# Tuning a minibinder against cotton SEC23

The target was the protein transport protein SEC23 from Gossypium.

Target sequence: MVQPSLISYSFNSPPQPALLDVASISADHILLLDSYFSIVVFHGMTIAQWRNMGYQNQPEHQAFALLLEAPQVDAQIIIRDRFPVPRLVVCDQHGSQVSNFP

Starting binder sequence: SSAERREYLKALLKLADKLAEEQEEYLREARKSGGKYGGYTEEQIARAIERNSRIRRLIRRALAAD

Predicted complex (target, then binder):
């Protein structure tokens, strides 16, 4: 219950609770939304574009691969400790589901 | 920019609204089914609804401030 509802991830800072201001919200940010039933990893538009282009699979873009991984690791920690087990959903700013776990 | 932030917040609100619809459906089904649905009790569902309602209020306030 003390888990923050929204956490923002970016290249230039550690994960932090989202304040819904310009610094926390950008197309190159990822949000981790804890809606109790569902843990949602929400990719900003730039993140989604880079992911679709496969940048995370290129050795020169290791920082991007790490940025994509960080909210997944944190989501798994929440899921591990919660009963009933929440659903993990990954989606993006266009509303496309990246990874559906029915 | 302010426009990018606004579009981001609208997309986020749309997601939170969809989650709210799902949670309300779970509550209706739990009430029909002896207090549980999808592995969740009515109390757990009500907690999820309240948590998501706080998120939606924050997003709406942020959108209104623009």
């Amino acid at each position: 219950m003390v888990q923050p509802s929204l956490i923002s991830y970016s290249f230039n800072s550690p994960p932090q609770p989202a304040l819904l201001d310009v610094a926390s919200i950008s197309a190159d940010h990822i949000l981790l939304l804890d809606s109790y039933f569902s843990i949602v990893v929400f990719h900003g538009m730039t993140i989604a574009q880079w992911r679709n282009m496969g940048y995370q699979n290129q050795p020169e873009h290791q920082a991007f691969a790490l940025l994509l991984e960080a909210p997944q690791v944190d989501a798994q920690i929440i899921i591990r400790d919660r009963f009933p087990v929440p659903r993990l959903v990954v989606c993006d700013q266009h509303g496309s589901q990246v990874s559906n776990f029915p | 920019s302010s426009a990018e932030r606004r579009e981001y917040l609208k997309a986020l609100l749309k997601l939170a609204d969809k989650l709210a619809e799902e949670q309300e459906e779970y509550l209706r089904e739990a009430r029909k089914s002896g207090g549980k649905y999808g592995g969740y009790t009515e109390e757990q569902i009500a907690r999820a609804i309240e948590r998501n309602s706080r998120i939606r209020r924050l997003i709406r306030r942020a959108l209104a401030a623009d």

All structures and binding outcomes here were computed, and none was measured.

## 1. Arg5Ala

Arg5Ala, early in the binder's first helix, was predicted to stabilize the complex. The arginine had hydrogen-bonded to the backbone of target Leu20 and lain against Asp21, Val22 and Ile25. Alanine kept only the hydrophobic partners, target Val22 and Ile25, which suggests that a small nonpolar group suited this patch better than a long, charged one. This candidate became the current lead.

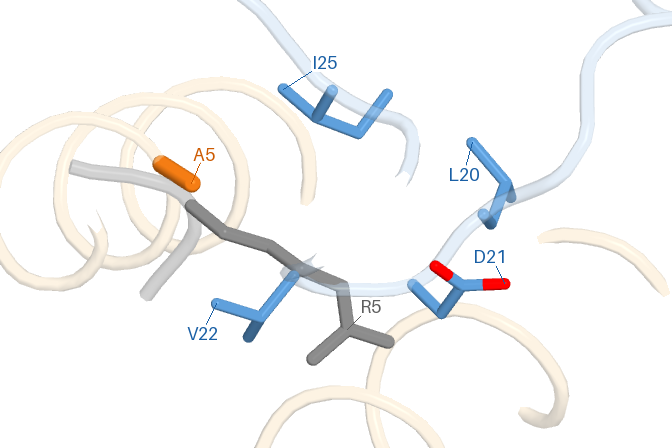
Arg5Ala beside target Leu20, Asp21, Val22 and Ile25, with the old side chain gray, the new one orange and target residues blue. Throughout, dashed lines are the polar contacts of just the one model drawn; the description keeps to bonds found in a majority of the models.

## 2. Glu4Leu and Asp66Gln

With Glu4Leu in the first helix and Asp66Gln at the C terminus, computed binding went down. Binder Glu4 had only grazed target Gln93, leucine found no lasting partner, and position 66 had none before or after. Binder Ala5 also lost touch with target Val22 and Ile25, so the cost may have been indirect. Neither change was kept.

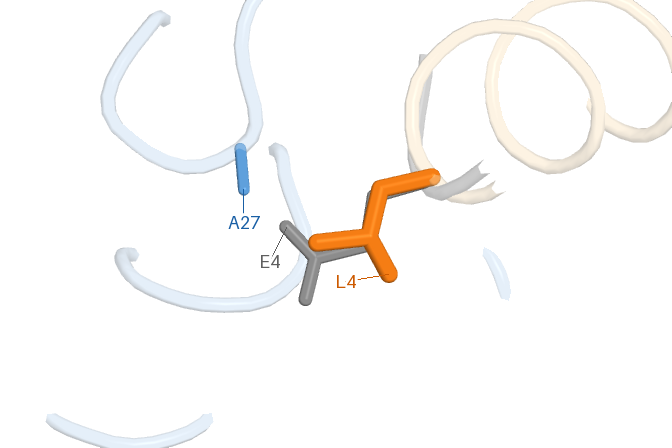
Glu4Leu, shown with target Ala27.

## 3. Leu15Asn and Gln23Glu

Leu15Asn and Gln23Glu, both in the first helix, were strongly disfavored by the calculation, and the binder could no longer be placed reliably. Binder Leu15 had rested on target Val40, while binder Gln23 had hydrogen-bonded to target Ser35 and touched Phe37. Asparagine put a polar amide at a hydrophobic contact, and glutamate replaced a hydrogen-bond donor with a charge. Either could have been responsible, and both were dropped.

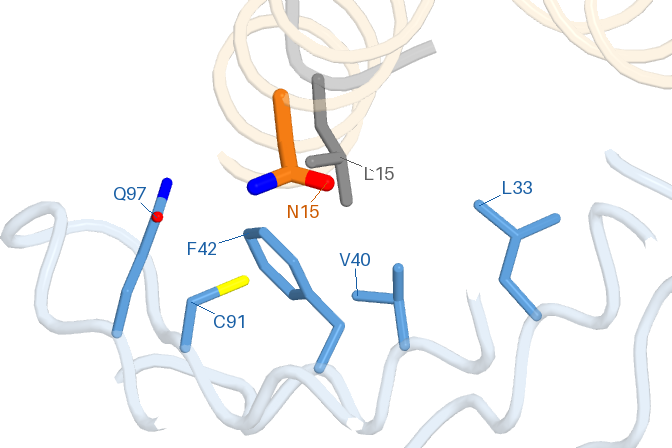
Leu15Asn among target Leu33, Val40, Phe42, Cys91 and Gln97.

## 4. Tyr8Phe and Leu9Ile

The first-helix pair Tyr8Phe and Leu9Ile gave a much poorer predicted binder and was discarded. Binder Tyr8 had nestled among target Ile25, Ser26, Ala27, Leu31, Phe42, Gly44 and Gln93, with binder Leu9 also covering target Ile25. Removing a hydroxyl and moving a side-chain branch look conservative, yet no trustworthy bound structure emerged to show what had been disturbed.

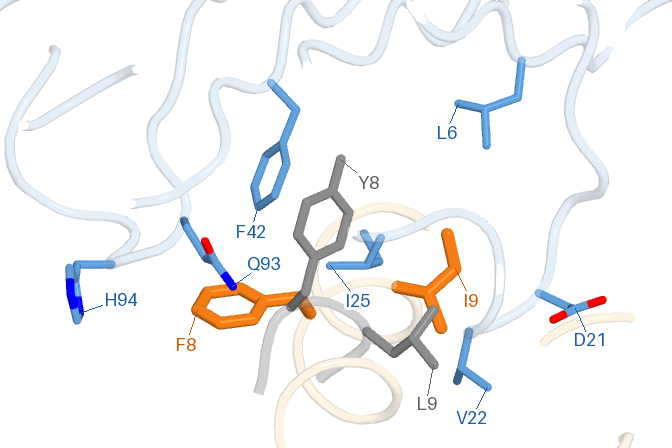
Tyr8Phe and Leu9Ile, with target residues including Val22, Ile25, Phe42 and Gln93.

## 5. Gln44Glu and Ala48Lys

In the second helix, Gln44Glu and Ala48Lys were predicted to destabilize the complex severely. Binder Gln44 had touched target Tyr36, and binder Ala48 had sat against target Tyr36 and Phe37. The candidate's position on the target was uncertain, but new charges beside these aromatic rings, including a long lysine in place of a methyl group, plausibly fitted badly. The current lead stood.

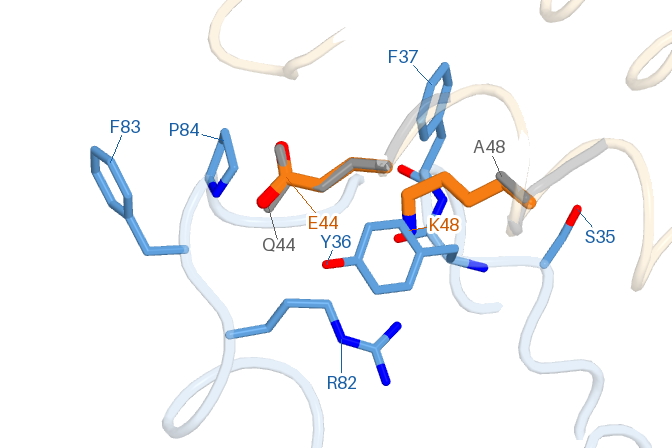
Gln44Glu and Ala48Lys, overlaid on the earlier design's pose, near target Tyr36, Phe37, Arg82 and Pro84.

## 6. Glu7Asp and Leu15Val

Glu7Asp and Leu15Val shortened two first-helix side chains, and computed binding went up. Binder position 7 only brushed target Gln93 in either form. Valine kept the contact with target Val40 and added Phe42 and Cys91, while binder Tyr8 gained a hydrogen bond to the backbone of target His29. A smaller residue reaching more partners suggests that the helix had settled a little differently, though neither change was tested alone. Both entered the current lead.

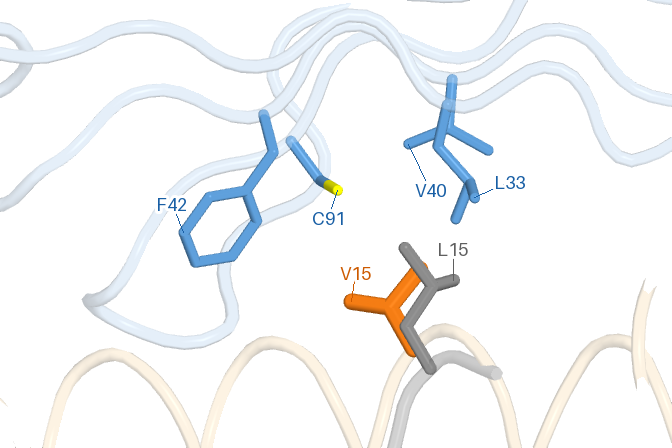
Leu15Val facing target Leu33, Val40, Phe42 and Cys91.

## 7. Ile55Asn and Ala62Arg

Ile55Asn and Ala62Arg, in the second helix, were expected to reduce affinity. Binder position 55 traded packing against target Ser5 and Leu33 for a hydrogen bond to the Ser35 backbone. Binder Arg62 kept alanine's contact with target Leu20, adding a hydrogen bond to its backbone and a salt bridge to target Asp21.

However, the binder shifted, and its Tyr8 and Leu12 both left target Leu31. The new polar links apparently did not repay the lost hydrophobic packing, and the pair was set aside.

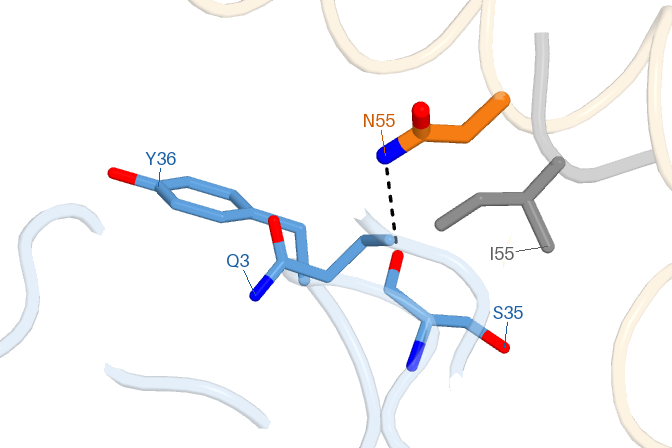
Ile55Asn near target Gln3, Ser35 and Tyr36, with the old binder overlaid on the new pose.

## 8. Lys14His and Arg51Lys

Combining Lys14His in the first helix with Arg51Lys in the second produced a better predicted binder. Binder Lys14 had lacked a stable partner, whereas histidine lay against target Val98. Binder Lys51 preserved the salt bridge to target Asp34 but gave up arginine's hydrogen bonds to the target backbone. It also avoided arginine's close approach to the like-charged target Arg82.

Elsewhere, binder Asp7 gained contact with target Gly95 and Ser96, and binder Lys10 with Ser96. Added packing, reduced repulsion or both may have helped. This became the current lead.

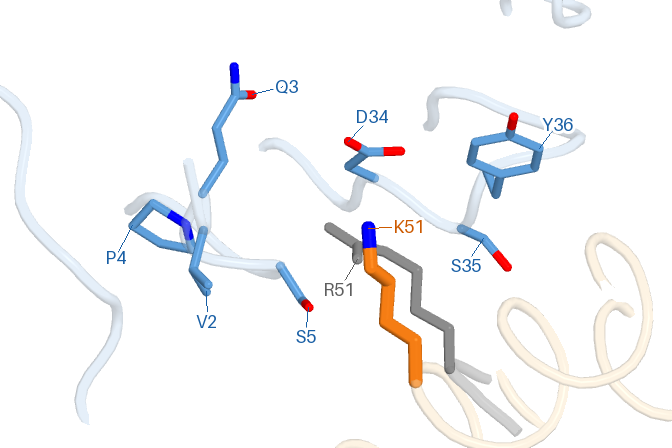
Arg51Lys with target residues including Gln3, Ser5, Asp34, Ser35 and Tyr36.

## 9. Lys18Tyr

Lys18Tyr, alone in the first helix, sent computed binding sharply down and was not retained. The lysine had leaned on target Phe101, presumably through its hydrocarbon stem. Tyrosine might have been expected to stack there, but it made no persistent contact. The binder moved, with its Leu9 gaining target Asp21 and Val22 while its Asp7 and Lys10 lost target Ser96.

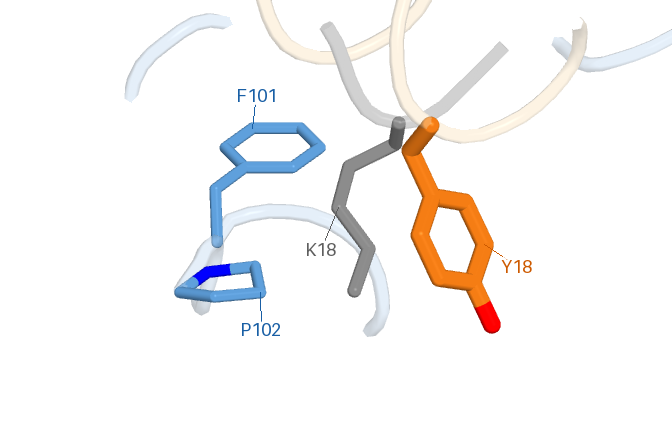
Lys18Tyr, shown with target Phe101 and Pro102.

## 10. Tyr8Phe, Val15Leu and Ile55Val

Together, Tyr8Phe, Val15Leu and Ile55Val were heavily disfavored by the calculation. Binder Phe8 kept most of tyrosine's neighbors but lost target Ala27. Binder Leu15 gained target Cys91 while losing Val98 and Phe101, and the smaller binder Val55 held target Leu33 but not Ser5. Binder Asp7 also left target Gly95 and Ser96. With losses so scattered, no single change could be blamed, and the current lead stayed.

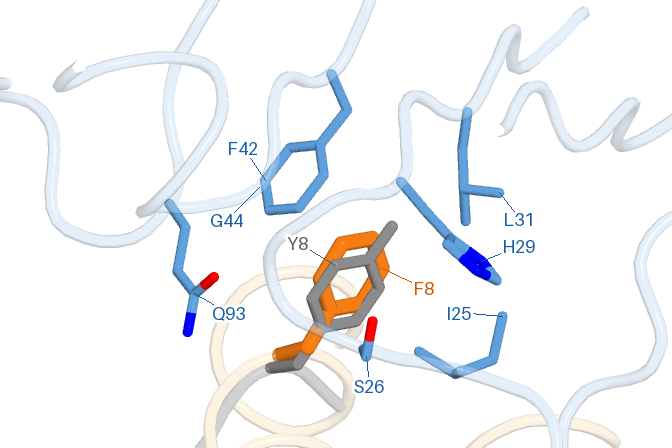
Tyr8Phe surrounded by target Ile25, Ser26, His29, Leu31, Phe42, Gly44 and Gln93.

## 11. Ala5Leu, Leu19Val and Tyr40Phe

The candidate carrying Ala5Leu, Leu19Val and Tyr40Phe was expected to reduce affinity greatly and went no further. In the first helix, binder Ala5 had met target Val22 and Ile25, and binder Leu19 had reached target Leu33 and Phe101. Tyr40, in the binder's loop, had covered target Tyr36, Phe37 and Pro84. Crowding at 5, shorter reach at 19 and the missing hydroxyl at 40 were all possible causes, but there was no dependable complex to inspect.

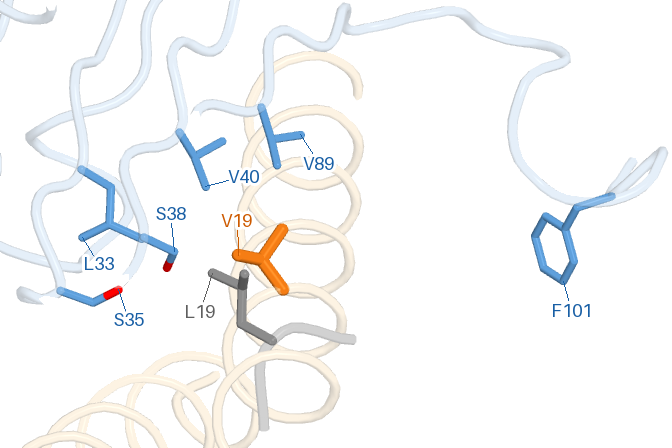
Leu19Val near target Leu33, Ser35, Ser38, Val40, Val89 and Phe101.

## 12. Leu19Trp

Leu19Trp by itself was predicted to destabilize the complex greatly, leaving no well-defined binding arrangement. Leucine had fitted against target Leu33 and Phe101, and the large, rigid indole probably could not fit the same space. Being hydrophobic was not enough here, and the current lead kept Leu19.

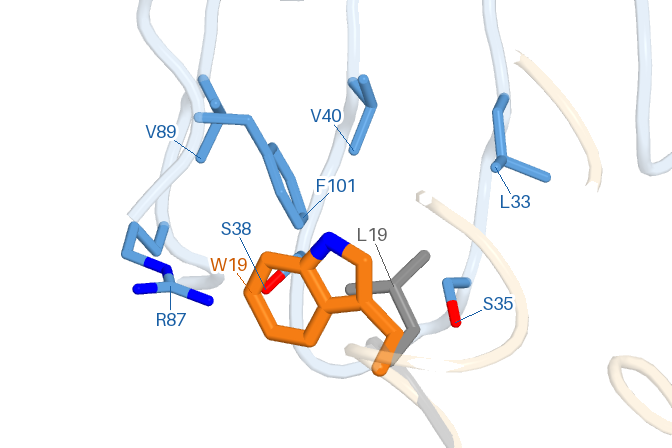
Leu19Trp, overlaid on the earlier design's pose, with target residues including Leu33, Val40, Arg87 and Phe101.

## 13. Tyr8Phe and Val15Leu

Tyr8Phe and Val15Leu, this time with binder Ile55 intact, made a poorer predicted binder. Binder position 8 lost target Ser26 and Ala27, and position 15 lost target Val98. Binder Asp7 exchanged its packing against target Gly95 and Ser96 for hydrogen bonds to Gln93 and His94. The pair was dropped, although the penalty was milder than in candidate 10, suggesting that Ile55Val had added to the cost there.

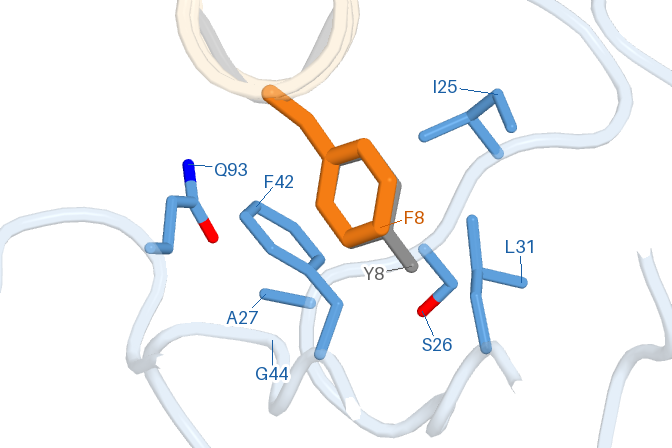
Tyr8Phe beside target Ile25, Ser26, Ala27, Leu31, Phe42, Gly44 and Gln93.

## 14. Val15Leu, Ala48Val and Ile55Leu

Val15Leu, Ala48Val and Ile55Leu were together expected to enhance affinity. The restored binder Leu15 kept target Val40, Phe42, Val98 and Phe101 and added Cys91. Binder Val48 offered a larger nonpolar surface to target Tyr36 and Phe37, while binder Leu55 retained target Leu33 but not Ser5.

Binder His14 also gained a hydrogen bond to the backbone of target Val98, although binder Lys51 lost its salt bridge to target Asp34. Fuller hydrophobic packing may have outweighed that loss, but the credit could not be divided. All three changes passed into the current lead.

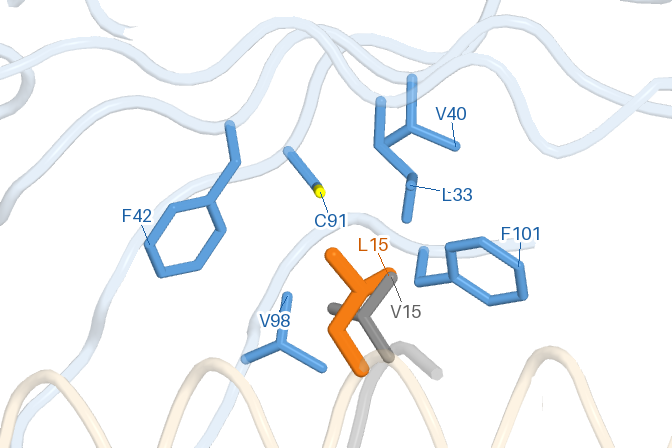
Val15Leu among target Leu33, Val40, Phe42, Cys91, Val98 and Phe101.

## 15. Tyr8Phe and Ala16Val

When Tyr8Phe was paired with Ala16Val, computed binding went down. Position 16, in the binder's first helix, made no consistent target contact as either residue. Binder Phe8 lost target Ala27, and binder Asp7 again swapped target Gly95 and Ser96 for Gln93 and His94. That recurring pattern cast suspicion on Tyr8Phe without isolating it. Neither change was carried forward.

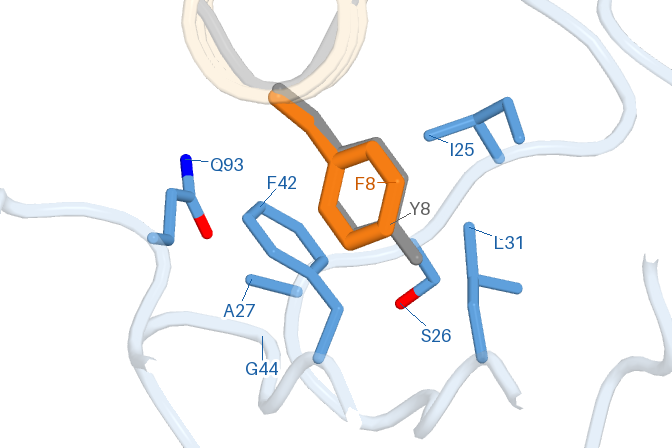
Tyr8Phe with target residues including Ile25, Ala27, Phe42 and Gln93.

## 16. His14Leu and Asp66Val

His14Leu with Asp66Val yielded a far poorer predicted binder. Binder His14 had contacted target Gln97 and Val98 and hydrogen-bonded to the Val98 backbone, which a leucine side chain cannot do. The binder's terminal Asp66 had touched target Val22. Neither replacement held on to the target, and the binder slid into a different position. Extra hydrophobicity seemed no substitute for these specific contacts, and the current lead was unchanged.

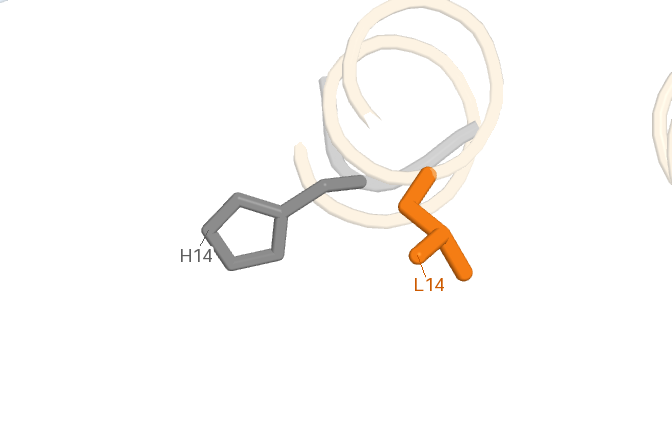
His14Leu, with the old binder overlaid on the new pose and no target residue near enough to draw.

## 17. Tyr8Phe

On its own, Tyr8Phe was disfavored by the calculation, so tyrosine stayed. The ring kept the same target neighbors, but binder Asp7 and Lys10 lost their packing against the target's Gly95 and Ser96 loop. The hydroxyl may have helped seat the helix. Its own contacts did not explain why, since the hydrogen bond to target His29 seen in candidate 6 was not a steady feature of the current lead.

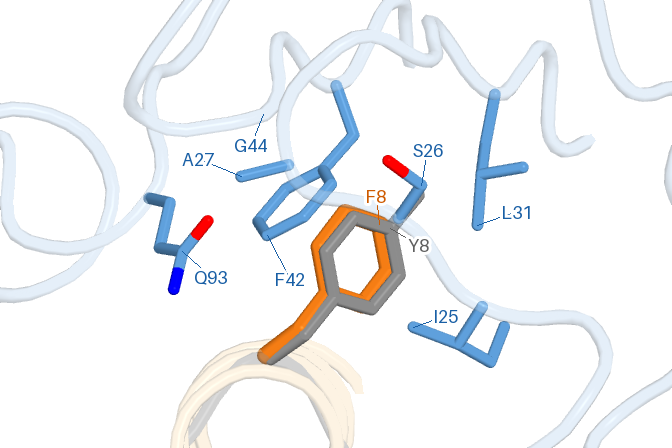
Tyr8Phe amid target Ile25, Ser26, Ala27, Leu31, Phe42, Gly44 and Gln93.

## 18. His14Lys and Val48Ala

His14Lys and Val48Ala, both returns to starting residues, were predicted to destabilize the complex. Lysine lost histidine's packing against target Gln97 and Val98, along with the backbone hydrogen bond. Alanine still touched target Tyr36 and Phe37, though with less surface to offer. The clearer contact loss was at binder position 14, but the changes were not separated. Neither was adopted.

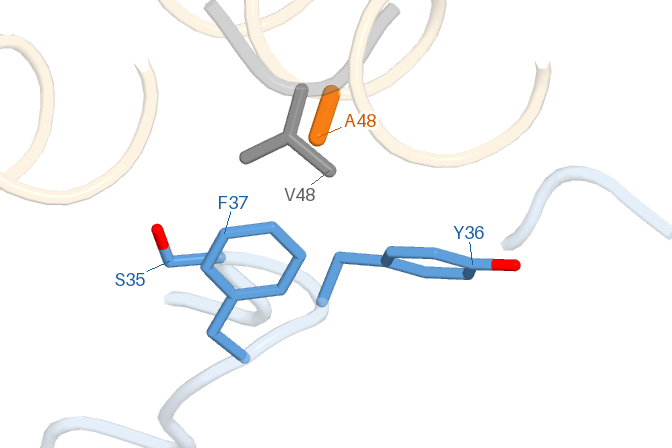
Val48Ala next to target Ser35, Tyr36 and Phe37.

## 19. Leu12Pro and Ile45Lys

With Leu12Pro and Ile45Lys, computed binding fell steeply and no reliable placement was found. Binder Leu12 had rested against target Leu20, Leu31 and Phe42, and binder Ile45 against target Phe37. Proline probably disrupted the first helix, while lysine brought a charge to a nonpolar contact on the second. Both were discarded.

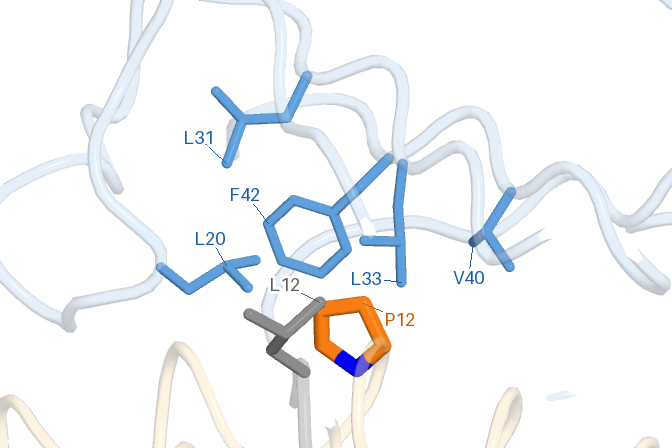
Leu12Pro facing target Leu20, Leu31, Leu33, Val40 and Phe42.

## The final design and what the predictions favored

Candidate 14 was the best overall and a far better predicted binder than the start. It carried Arg5Ala, Glu7Asp, Lys14His, Ala48Val, Arg51Lys and Ile55Leu, with position 15 back at leucine.

Final binder sequence: SSAEARDYLKALLHLADKLAEEQEEYLREARKSGGKYGGYTEEQIARVIEKNSRLRRLIRRALAAD

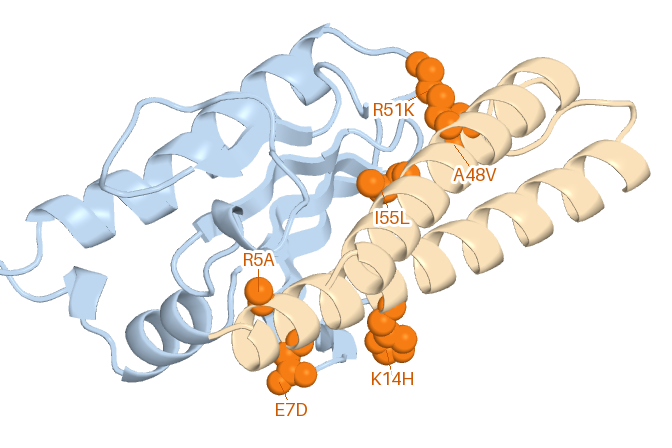
The final complex, with the target pale blue, the binder pale orange and side chains that differ from the start as orange spheres.

The predictions favored a first helix that laid Tyr8, Leu12, Leu15 and Leu19 across the target's hydrophobic surface of Leu31, Val40, Phe42 and Phe101. Single changes gave the firmest lessons for the binder: alanine over arginine at 5, tyrosine over phenylalanine at 8, lysine over tyrosine at 18 and leucine over tryptophan at 19.

Combined changes suggested histidine at binder position 14 to engage target Val98, leucine or valine at 15, a compact nonpolar residue at 48 against target Tyr36 and Phe37, and leucine or isoleucine at 55 against target Leu33. The modelled interface also kept binder Gln23 bonded to target Ser35, binder Tyr40 and Ile45 against target Phe37, and a salt bridge from binder Glu22, which was never varied, to target Arg87.

The calculation disfavored candidates that put proline in the first helix, added charge beside target Tyr36 and Phe37, or replaced hydrophobic packing with polar groups, even when new hydrogen bonds formed.